Side-chain edits in a minibinder against a Heyndrickxia ankyrin repeat protein

The starting design is a 76-residue minibinder that sits with a three-stranded sheet against its target, an ankyrin repeat domain-containing protein from Heyndrickxia. All structures and binding outcomes here are computed predictions, not measurements.

Target sequence: MKKEPLNIEIIREFIVAAHGNFEEVKRLVSKEPDLIHSVINWGGDDWESGLGAAAHTGNKEIAVWLLENGARMDIFAAAMLGHLNIVKEILNVYPDVIHSKGPHGIPLIRHAQIGGECALPVYEYLKSIVPEVSNK

Starting design: MLTYKEMFELVEEDMDFDYDYDVDPEYEYVAEDQEAIMTDENGTKYRAFVAYLYKKDSDEPPEVLGVNYREIKENQ

The two are predicted to dock like this:
Amino acid sequence: MKKEPLNIEIIREFIVAAHGNFEEVKRLVSKEPDLIHSVINWGGDDWESGLGAAAHTGNKEIAVWLLENGARMDIFAAAMLGHLNIVKEILNVYPDVIHSKGPHGIPLIRHAQIGGECALPVYEYLKSIVPEVSNK
Amino acid sequence: MLTYKEMFELVEEDMDFDYDYDVDPEYEYVAEDQEAIMTDENGTKYRAFVAYLYKKDSDEPPEVLGVNYREIKENQ
């Protein structure tokens, strides 16, 4: 049976929860599995998925859980999670992607930075290509 | 160790949000990520990474979207 479209209110709750509230993410998805693919527009060109929210906030456990439940990988999540080979191969084919911005205009290299120790190889790689990023 | 809800409330009440006055005015709303050291009522310290949304040129407080945090301990 075809379900009704999800309303914006439950989508917003899910996207907000994905910024750090793992218990709420699990609760919402258990009730409504189709939330995994949902995206919200915050205004203008600012679009955000649940995976995107987890990625720019460094919420590794949330990001991995969403991916294991069918979320679609992107370069921003790959950068935060430390998937150097994914990031390299995308940039080898589409080098201008290095200037891409994720949700809220947050740049690719910032995602690697928030990923911490596991993403350090990605951060160092991106720094070597764009050396003018300030450390302060 | 504070729960997520307790940390979220601490951030809403006590964090010193560092607004960027030079943010591009094309957006009515601006979302920012900011790192802060938070201290609970018992003196326990946390490193918190906070996502928040604010309206440009508004005197309303920002909306906290979420937080990622961990307790700061001597051997870390």
């Amino acid at each position: 049976m075809k379900k009704e479209p999800l309303n914006i209110e439950i989508i917003r709750e899910f996207i907000v929860a994905a910024h750090g509230n793992f218990e709420e993410v699990k609760r919402l998805v258990s009730k409504e599995p189709d939330l995994i693919h949902s995206v919200i527009n915050w205004g203008g060109d600012d679009w955000e998925s649940g995976l995107g929210a987890a990625a720019h906030t460094g919420n590794k456990e949330i990001a991995v859980w969403l991916l294991e439940n069918g979320a679609r990988m992107d370069i921003f999540a790959a950068a935060m999670l430390g998937h150097l080979n994914i990031v390299k191969e995308i940039l080898n084919v589409y080098p201008d992607v290095i200037h891409s911005k994720g949700p809220h205009g947050i740049p690719l290299i910032r995602h690697a930075q928030i990923g911490g120790e596991c993403a350090l190889p990605v951060y160092e790689y991106l720094k070597s290509i764009v050396p003018e990023v300030s450390n302060k | 160790m504070l729960t997520y809800k307790e940390m979220f409330e601490l951030v809403e009440e006590d964090m010193d949000f560092d607004y960027d006055y030079d943010v591009d005015p094309e957006y009515e709303y601006v979302a920012e990520d900011q790192e802060a050291i938070m201290t609970d009522e018992n003196g326990t310290k946390y490193r918190a990474f906070v996502a928040y949304l604010y309206k440009k040129d508004s005197d309303e407080p920002p909306e906290v979207l979420g937080v990622n945090y961990r307790e700061i301990k001597e051997n870390q």

On the binder's first strand, Ala31 rests against target His104 and Asp33 hydrogen-bonds to target His56. On the second, Phe49 lies against target Thr57, Arg110 and Ile114, Ala51 against target His19, and Leu53 against target Trp42. On the third, Glu63 forms a salt bridge with target Arg12, Leu65 meets target His19 and Trp42, and Asn68 hydrogen-bonds to the target backbone. Outside the sheet, Tyr4 reaches target Gly20 and Asn21, and Tyr27 hydrogen-bonds to target Asp45. Each mutant edits the working design, meaning the best binder so far.

Asn68→Gln lengthens a third-strand amide that hydrogen-bonds to the backbone of target Thr57 and Gly58 and leans on target Asn59. The predicted outcome, against the starting design, is a large loss. No reliable pose emerges. Backbone partners have little freedom to move, so an extra methylene probably puts the amide out of register.

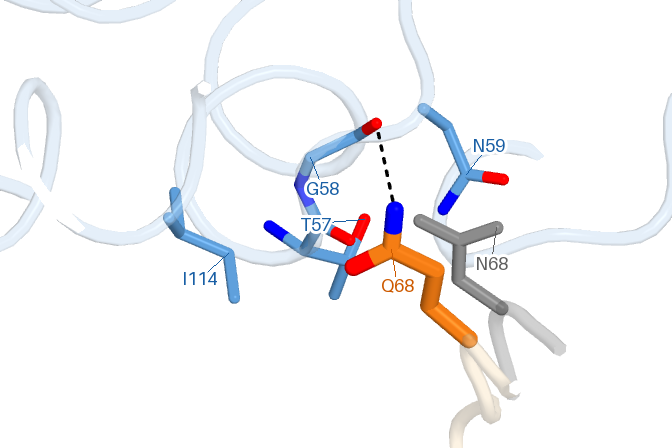
Asn68→Gln near target Thr57, Gly58 and Asn59, with the old side chain gray, the new one orange and target residues blue. These views use one predicted model apiece and draw its polar contacts as dashes; some don't hold up in repeat predictions, and the text doesn't count them.

Ala31→Leu enlarges the first-strand methyl that rests on target His104. The edit is likely detrimental to predicted binding. The mutant's placement is uncertain, perhaps because leucine needs more room than this spot offers.

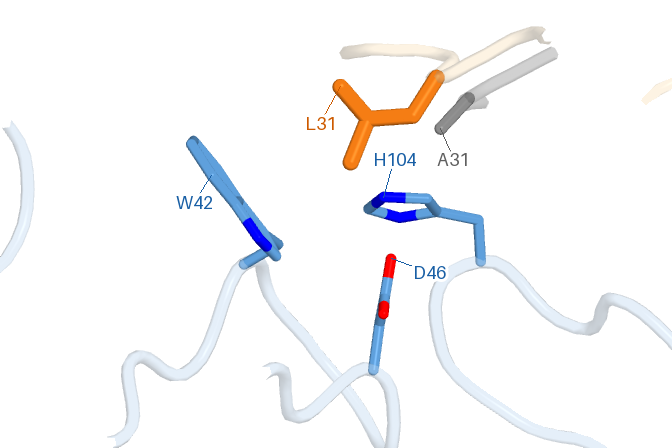
Ala31→Leu beside target Trp42, Asp46 and His104.

Gly66→Gln adds a side chain where the third strand grazes target His19. In the model, it seems to strongly disfavor complex formation. No convincing arrangement appears, and glycine may be what lets the strand lie so near the target.

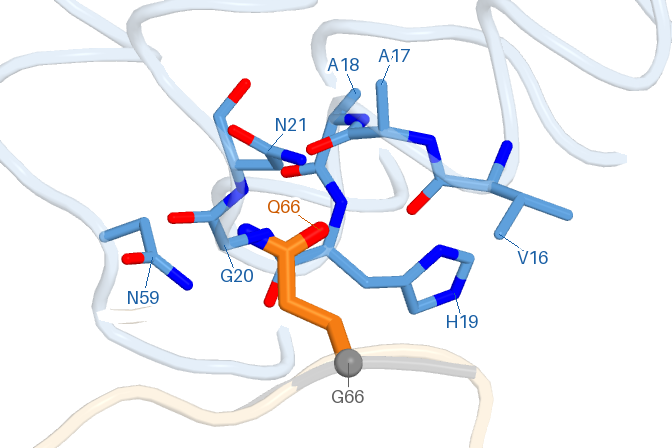
Gly66→Gln, laid onto the earlier pose, near target Val16, His19 and Gly20.

Ala31→Gly removes the methyl lying against target His104. Predicted binding improves, and the edit enters the working design. Gly31 only brushes that histidine. Together with the leucine result, this suggests that clearance here is worth more than contact.

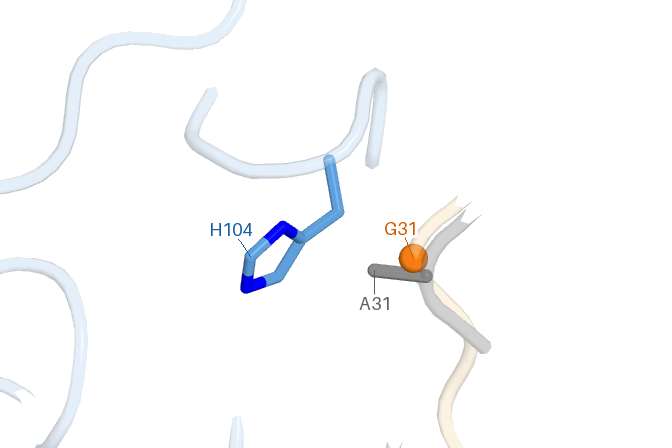
Ala31→Gly beside target His104.

Asp33→Asn neutralizes the first-strand carboxylate that hydrogen-bonds to target His56. Computed binding worsens sharply, with no dependable pose. The two side chains are nearly the same size, so the site probably needs the charge or the stronger hydrogen-bond acceptor.

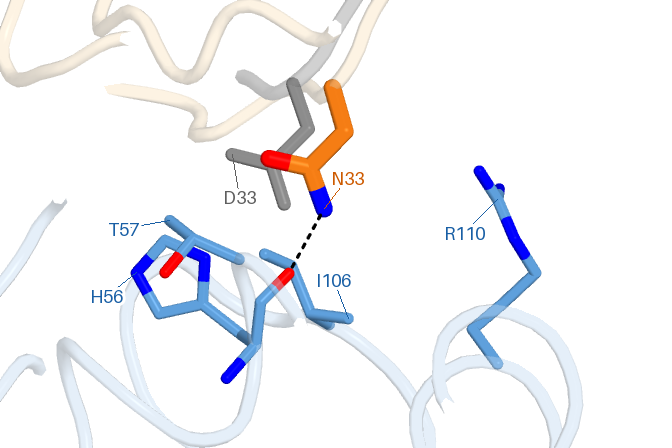
Asp33→Asn near target His56, Thr57 and Arg110.

Ala51→Tyr puts an aromatic ring where a second-strand methyl meets target His19. The modelled binding verdict is much worse. The complex is poorly defined, plausibly because the ring cannot fit between sheet and target helix.

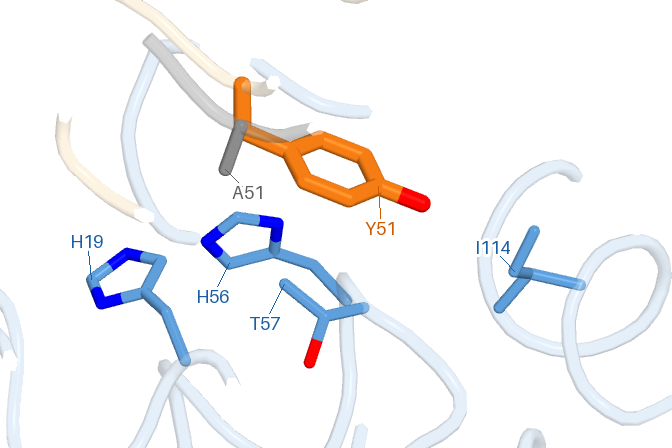
Ala51→Tyr among target His19, His56, Thr57 and Ile114.

Ala51→Arg + Leu53→Gly + Val67→Lys replaces residues that respectively contact target His19, contact target Trp42, and skim target His19 and Gly20. Against the working design, the predicted result is a large loss. No trustworthy pose remains. Crowding, buried charge and lost hydrophobic contact could each contribute.

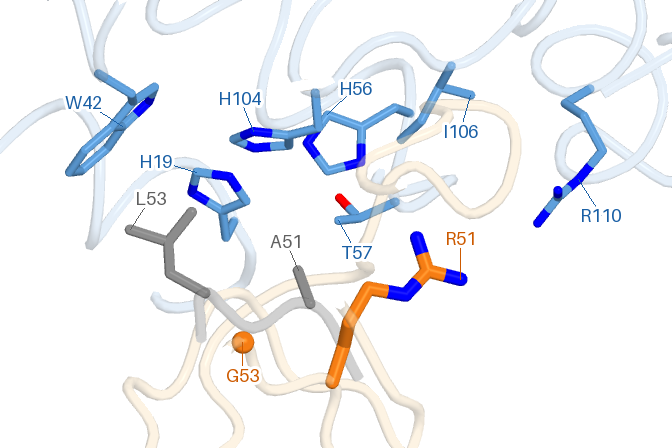
Ala51→Arg + Leu53→Gly, laid onto the earlier pose, near target His19, Trp42 and His56.

Leu53→Ala trims the second-strand side chain lying on target Trp42. This is expected to be highly detrimental to binding. The binder finds no clear placement, which suggests that it relies on leucine's reach to cover the indole ring.

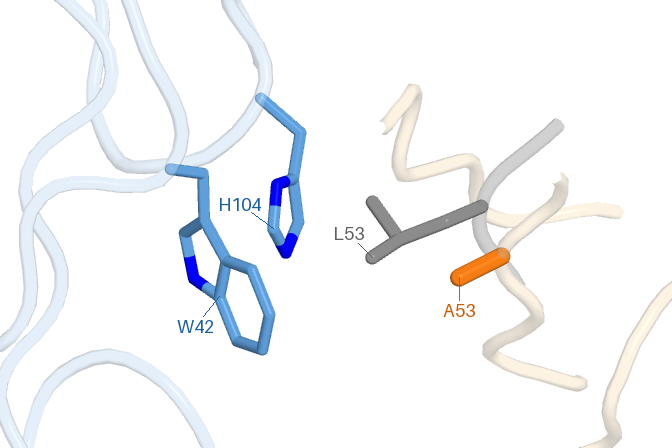
Leu53→Ala near target Trp42 and His104.

Tyr4→Leu replaces the first-helix ring that lies on target Gly20 and Asn21. The edit seems to weigh heavily against complex formation in the prediction, and the pose is uncertain. A flat ring probably covers this glycine-containing loop better than branched leucine, though the hydroxyl may also matter.

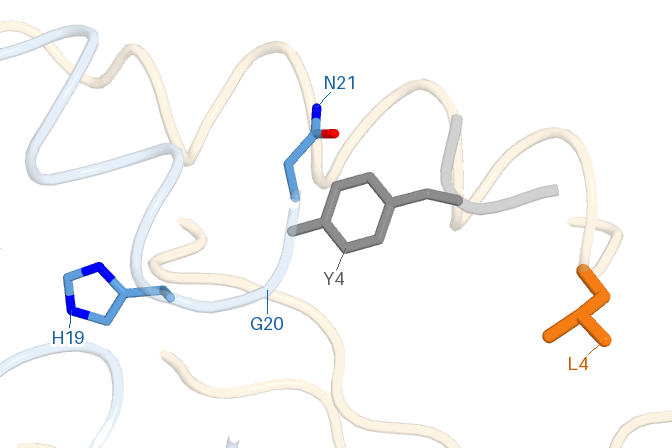
Tyr4→Leu, laid onto the earlier pose, beside target His19, Gly20 and Asn21.

Tyr27→Arg changes a loop residue that, in the working design, now rests on target Gly44. Modelled binding improves, and the edit is kept. Arg27 lies against target Gly43 and Asp46 and forms a salt bridge with the latter. A positive charge likely suits this acidic stretch.

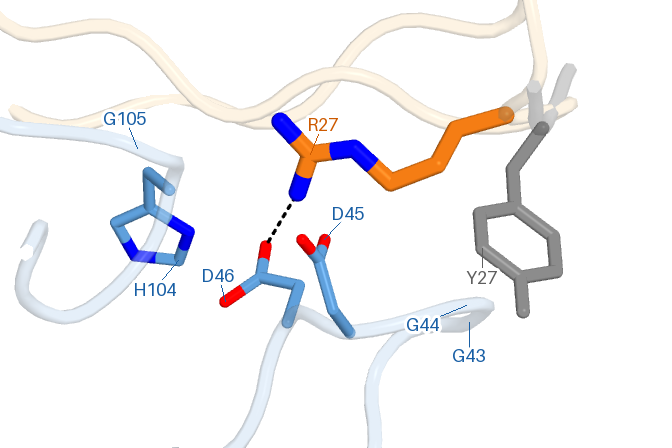
Tyr27→Arg near target Gly43, Gly44, Asp45 and Asp46.

Glu9→Lys + Asp14→Asn + Glu32→Gln replaces two acids on the first helix and one on the first strand, none in lasting contact with the target. Predicted binding improves, and all three edits carry forward. The new residues also lack stable target partners, so contacts do not explain the gain. A less negative binder might be repelled less by the target's acidic patches.

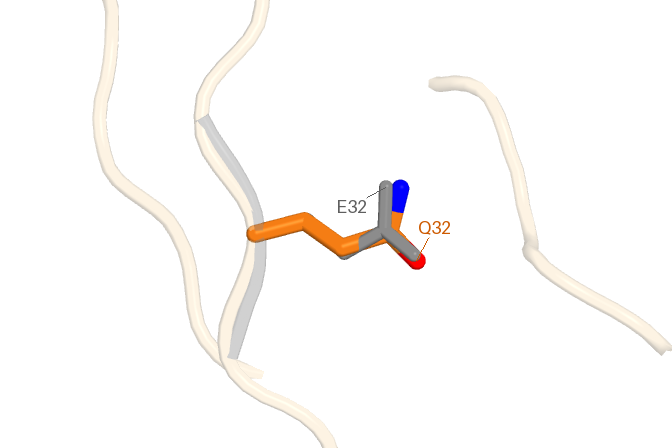
Glu32→Gln, with no target residue near enough to draw.

Tyr4→Phe + Ala51→Lys + Asn68→Asp alters the ring on target Gly20 and Asn21, the methyl on target His19, and the amide bonded to target Thr57 and Gly58. The computed outcome is a heavy loss, without a credible pose. Phenylalanine lacks the hydroxyl, lysine adds bulk and charge, and a carboxylate cannot donate hydrogen bonds; any of these could be responsible.

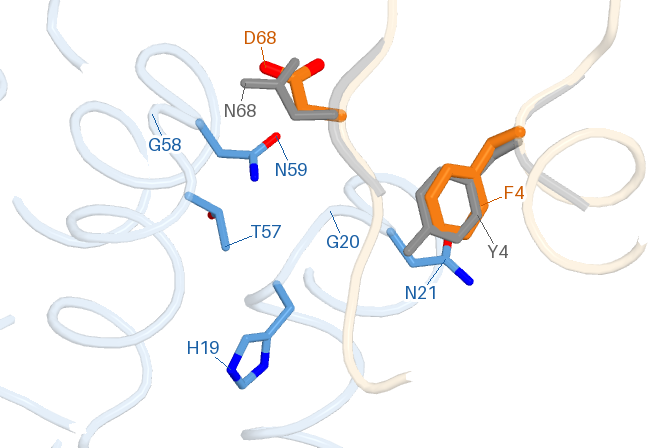
Tyr4→Phe + Asn68→Asp, laid onto the earlier pose, near target Gly20, Asn21, Thr57 and Gly58.

Val67→Tyr enlarges a third-strand residue in faint contact with target His19 and Gly20. The prediction is that it harms binding. Tyr67 makes a hydrogen bond from its backbone to that of target His19, a new contact that leaves the loss unexplained.

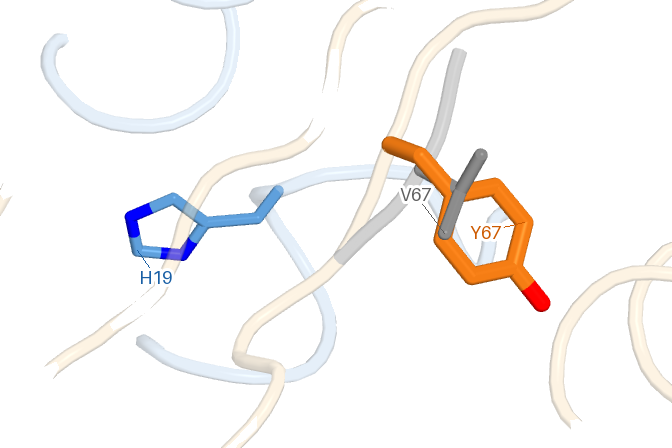
Val67→Tyr beside target His19.

Gly31→Ala restores the methyl where glycine just brushes target Asp46 and His104. Relative to the working design, it seems to disfavor the modelled complex. Ala31 presses on target His104 again, strengthening the inference that even a methyl hinders the sheet's fit here.

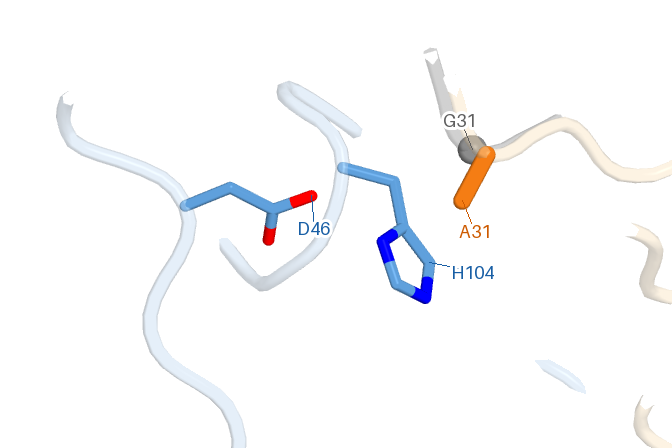
Gly31→Ala near target Asp46 and His104.

Tyr4→Gln + Gly31→Leu + Leu53→Met changes the ring over target Gly20 and Asn21, the glycine near target Asp46 and His104, and the leucine on target Trp42. Predicted binding weakens greatly, and no pose can be trusted. All three positions have been sensitive to single edits, so the loss cannot be assigned to one.

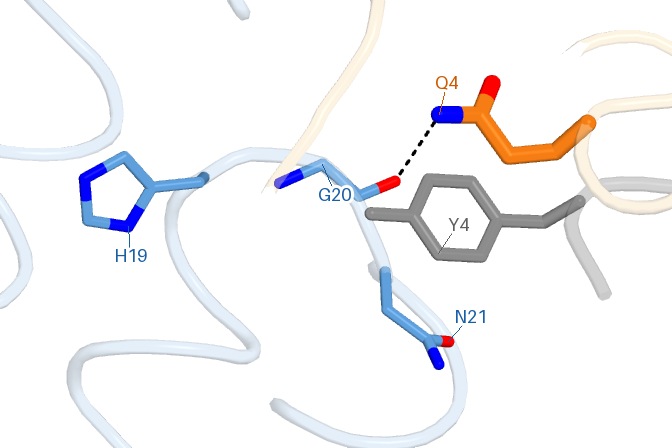
Tyr4→Gln beside target His19, Gly20 and Asn21.

Leu65→Ile shifts the branch point of a third-strand side chain resting on target His19. Computed binding worsens greatly. Ile65 keeps that contact and adds target Val16, while binder Arg27 picks up contact with target Asp46. These additions do not account for the loss; branching next to the backbone may disturb how the strand sits.

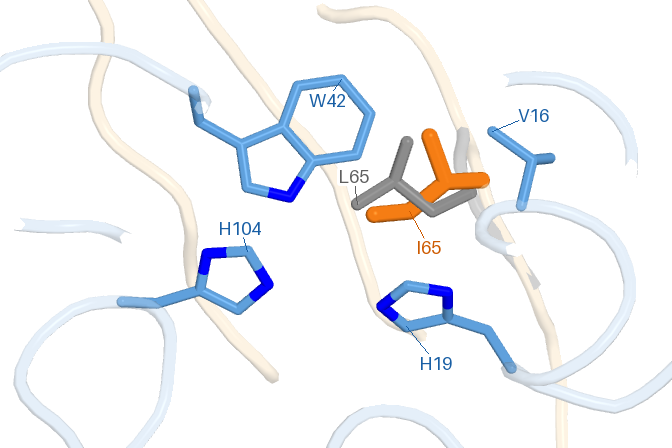
Leu65→Ile near target Val16, His19 and Trp42.

Tyr29→Val + Leu65→Ile + Asn68→Gln changes a first-strand ring grazing target Trp42, the leucine on target His19, and the amide held by target Thr57, Gly58 and Asn59. The predicted verdict is far weaker binding. Val29 still grazes the tryptophan, Ile65 meets target Val16 and His19, and Gln68 retains only the bond to the target Thr57 backbone. The latter two edits each fared badly alone and probably contribute here.

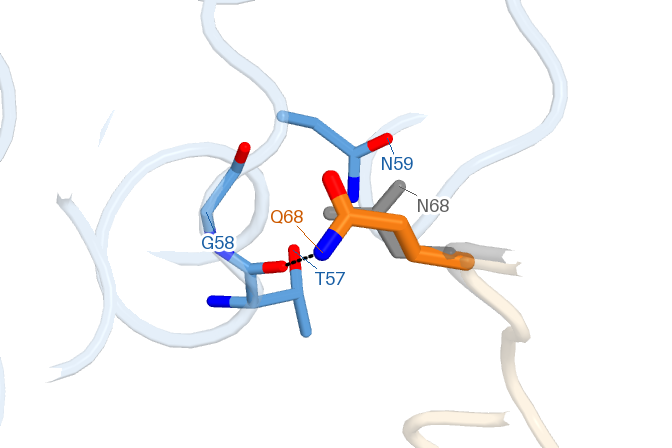
Asn68→Gln beside target Thr57, Gly58 and Asn59.

Arg27→Met + Tyr29→Asn + Gly31→Ser replaces the arginine, now salt-bridged to target Asp45, along with residues lightly touching target Trp42, Asp46 and His104. The modelled outcome is a large loss. Met27 lies on target Asp46, Asn29 hydrogen-bonds to the target Trp42 backbone, and Ser31 presses on target His104. Losing the charge pair and filling the space at position 31 may outweigh these contacts.

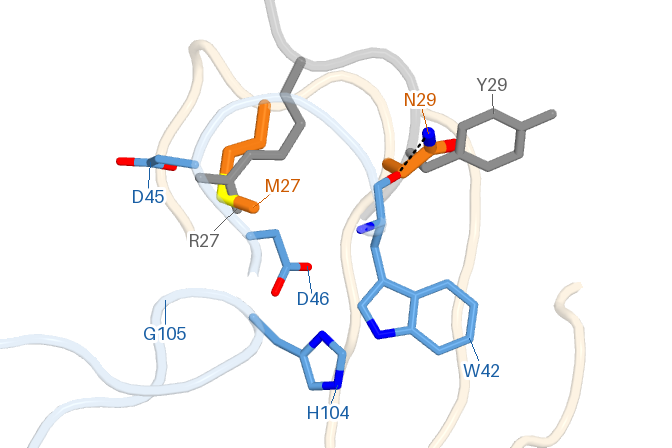
Arg27→Met + Tyr29→Asn near target Trp42, Asp45 and Asp46.

The best design overall carries Glu9→Lys + Asp14→Asn + Tyr27→Arg + Ala31→Gly + Glu32→Gln. It is predicted to bind far better than the start, and its interface is modelled with confidence.

Final design: MLTYKEMFKLVEENMDFDYDYDVDPEREYVGQDQEAIMTDENGTKYRAFVAYLYKKDSDEPPEVLGVNYREIKENQ

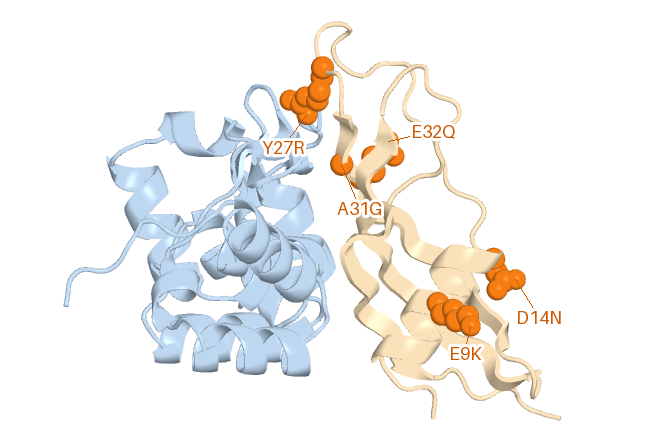
The final complex, with the target pale blue, the binder pale orange and side chains that differ from the start as orange spheres.

Against this target, the predictions favor a close-fitting sheet with small residues at the tight spots: Gly31 by target His104, and Ala51 and Gly66 by target His19. Around these, they favor Leu53 on target Trp42, Leu65 on target His19, and Tyr4 across target Gly20 and Asn21. Phe49 stays on target Thr57 and Ile114, though no edit tests it.

The favored polar contacts are a carboxylate at binder position 33 for target His56, a short amide at 68 for the backbone of target Thr57 and Gly58, and arginine at 27 for target Asp45 or Asp46. The untested salt bridge from Glu63 to target Arg12 persists, and reducing negative charge away from the interface appears helpful as a set of edits. The predictions argue against added bulk at binder positions 31, 51, 66 and 67, against shortening Leu53, and against treating Asp33→Asn, Leu65→Ile or Asn68→Gln as harmless swaps.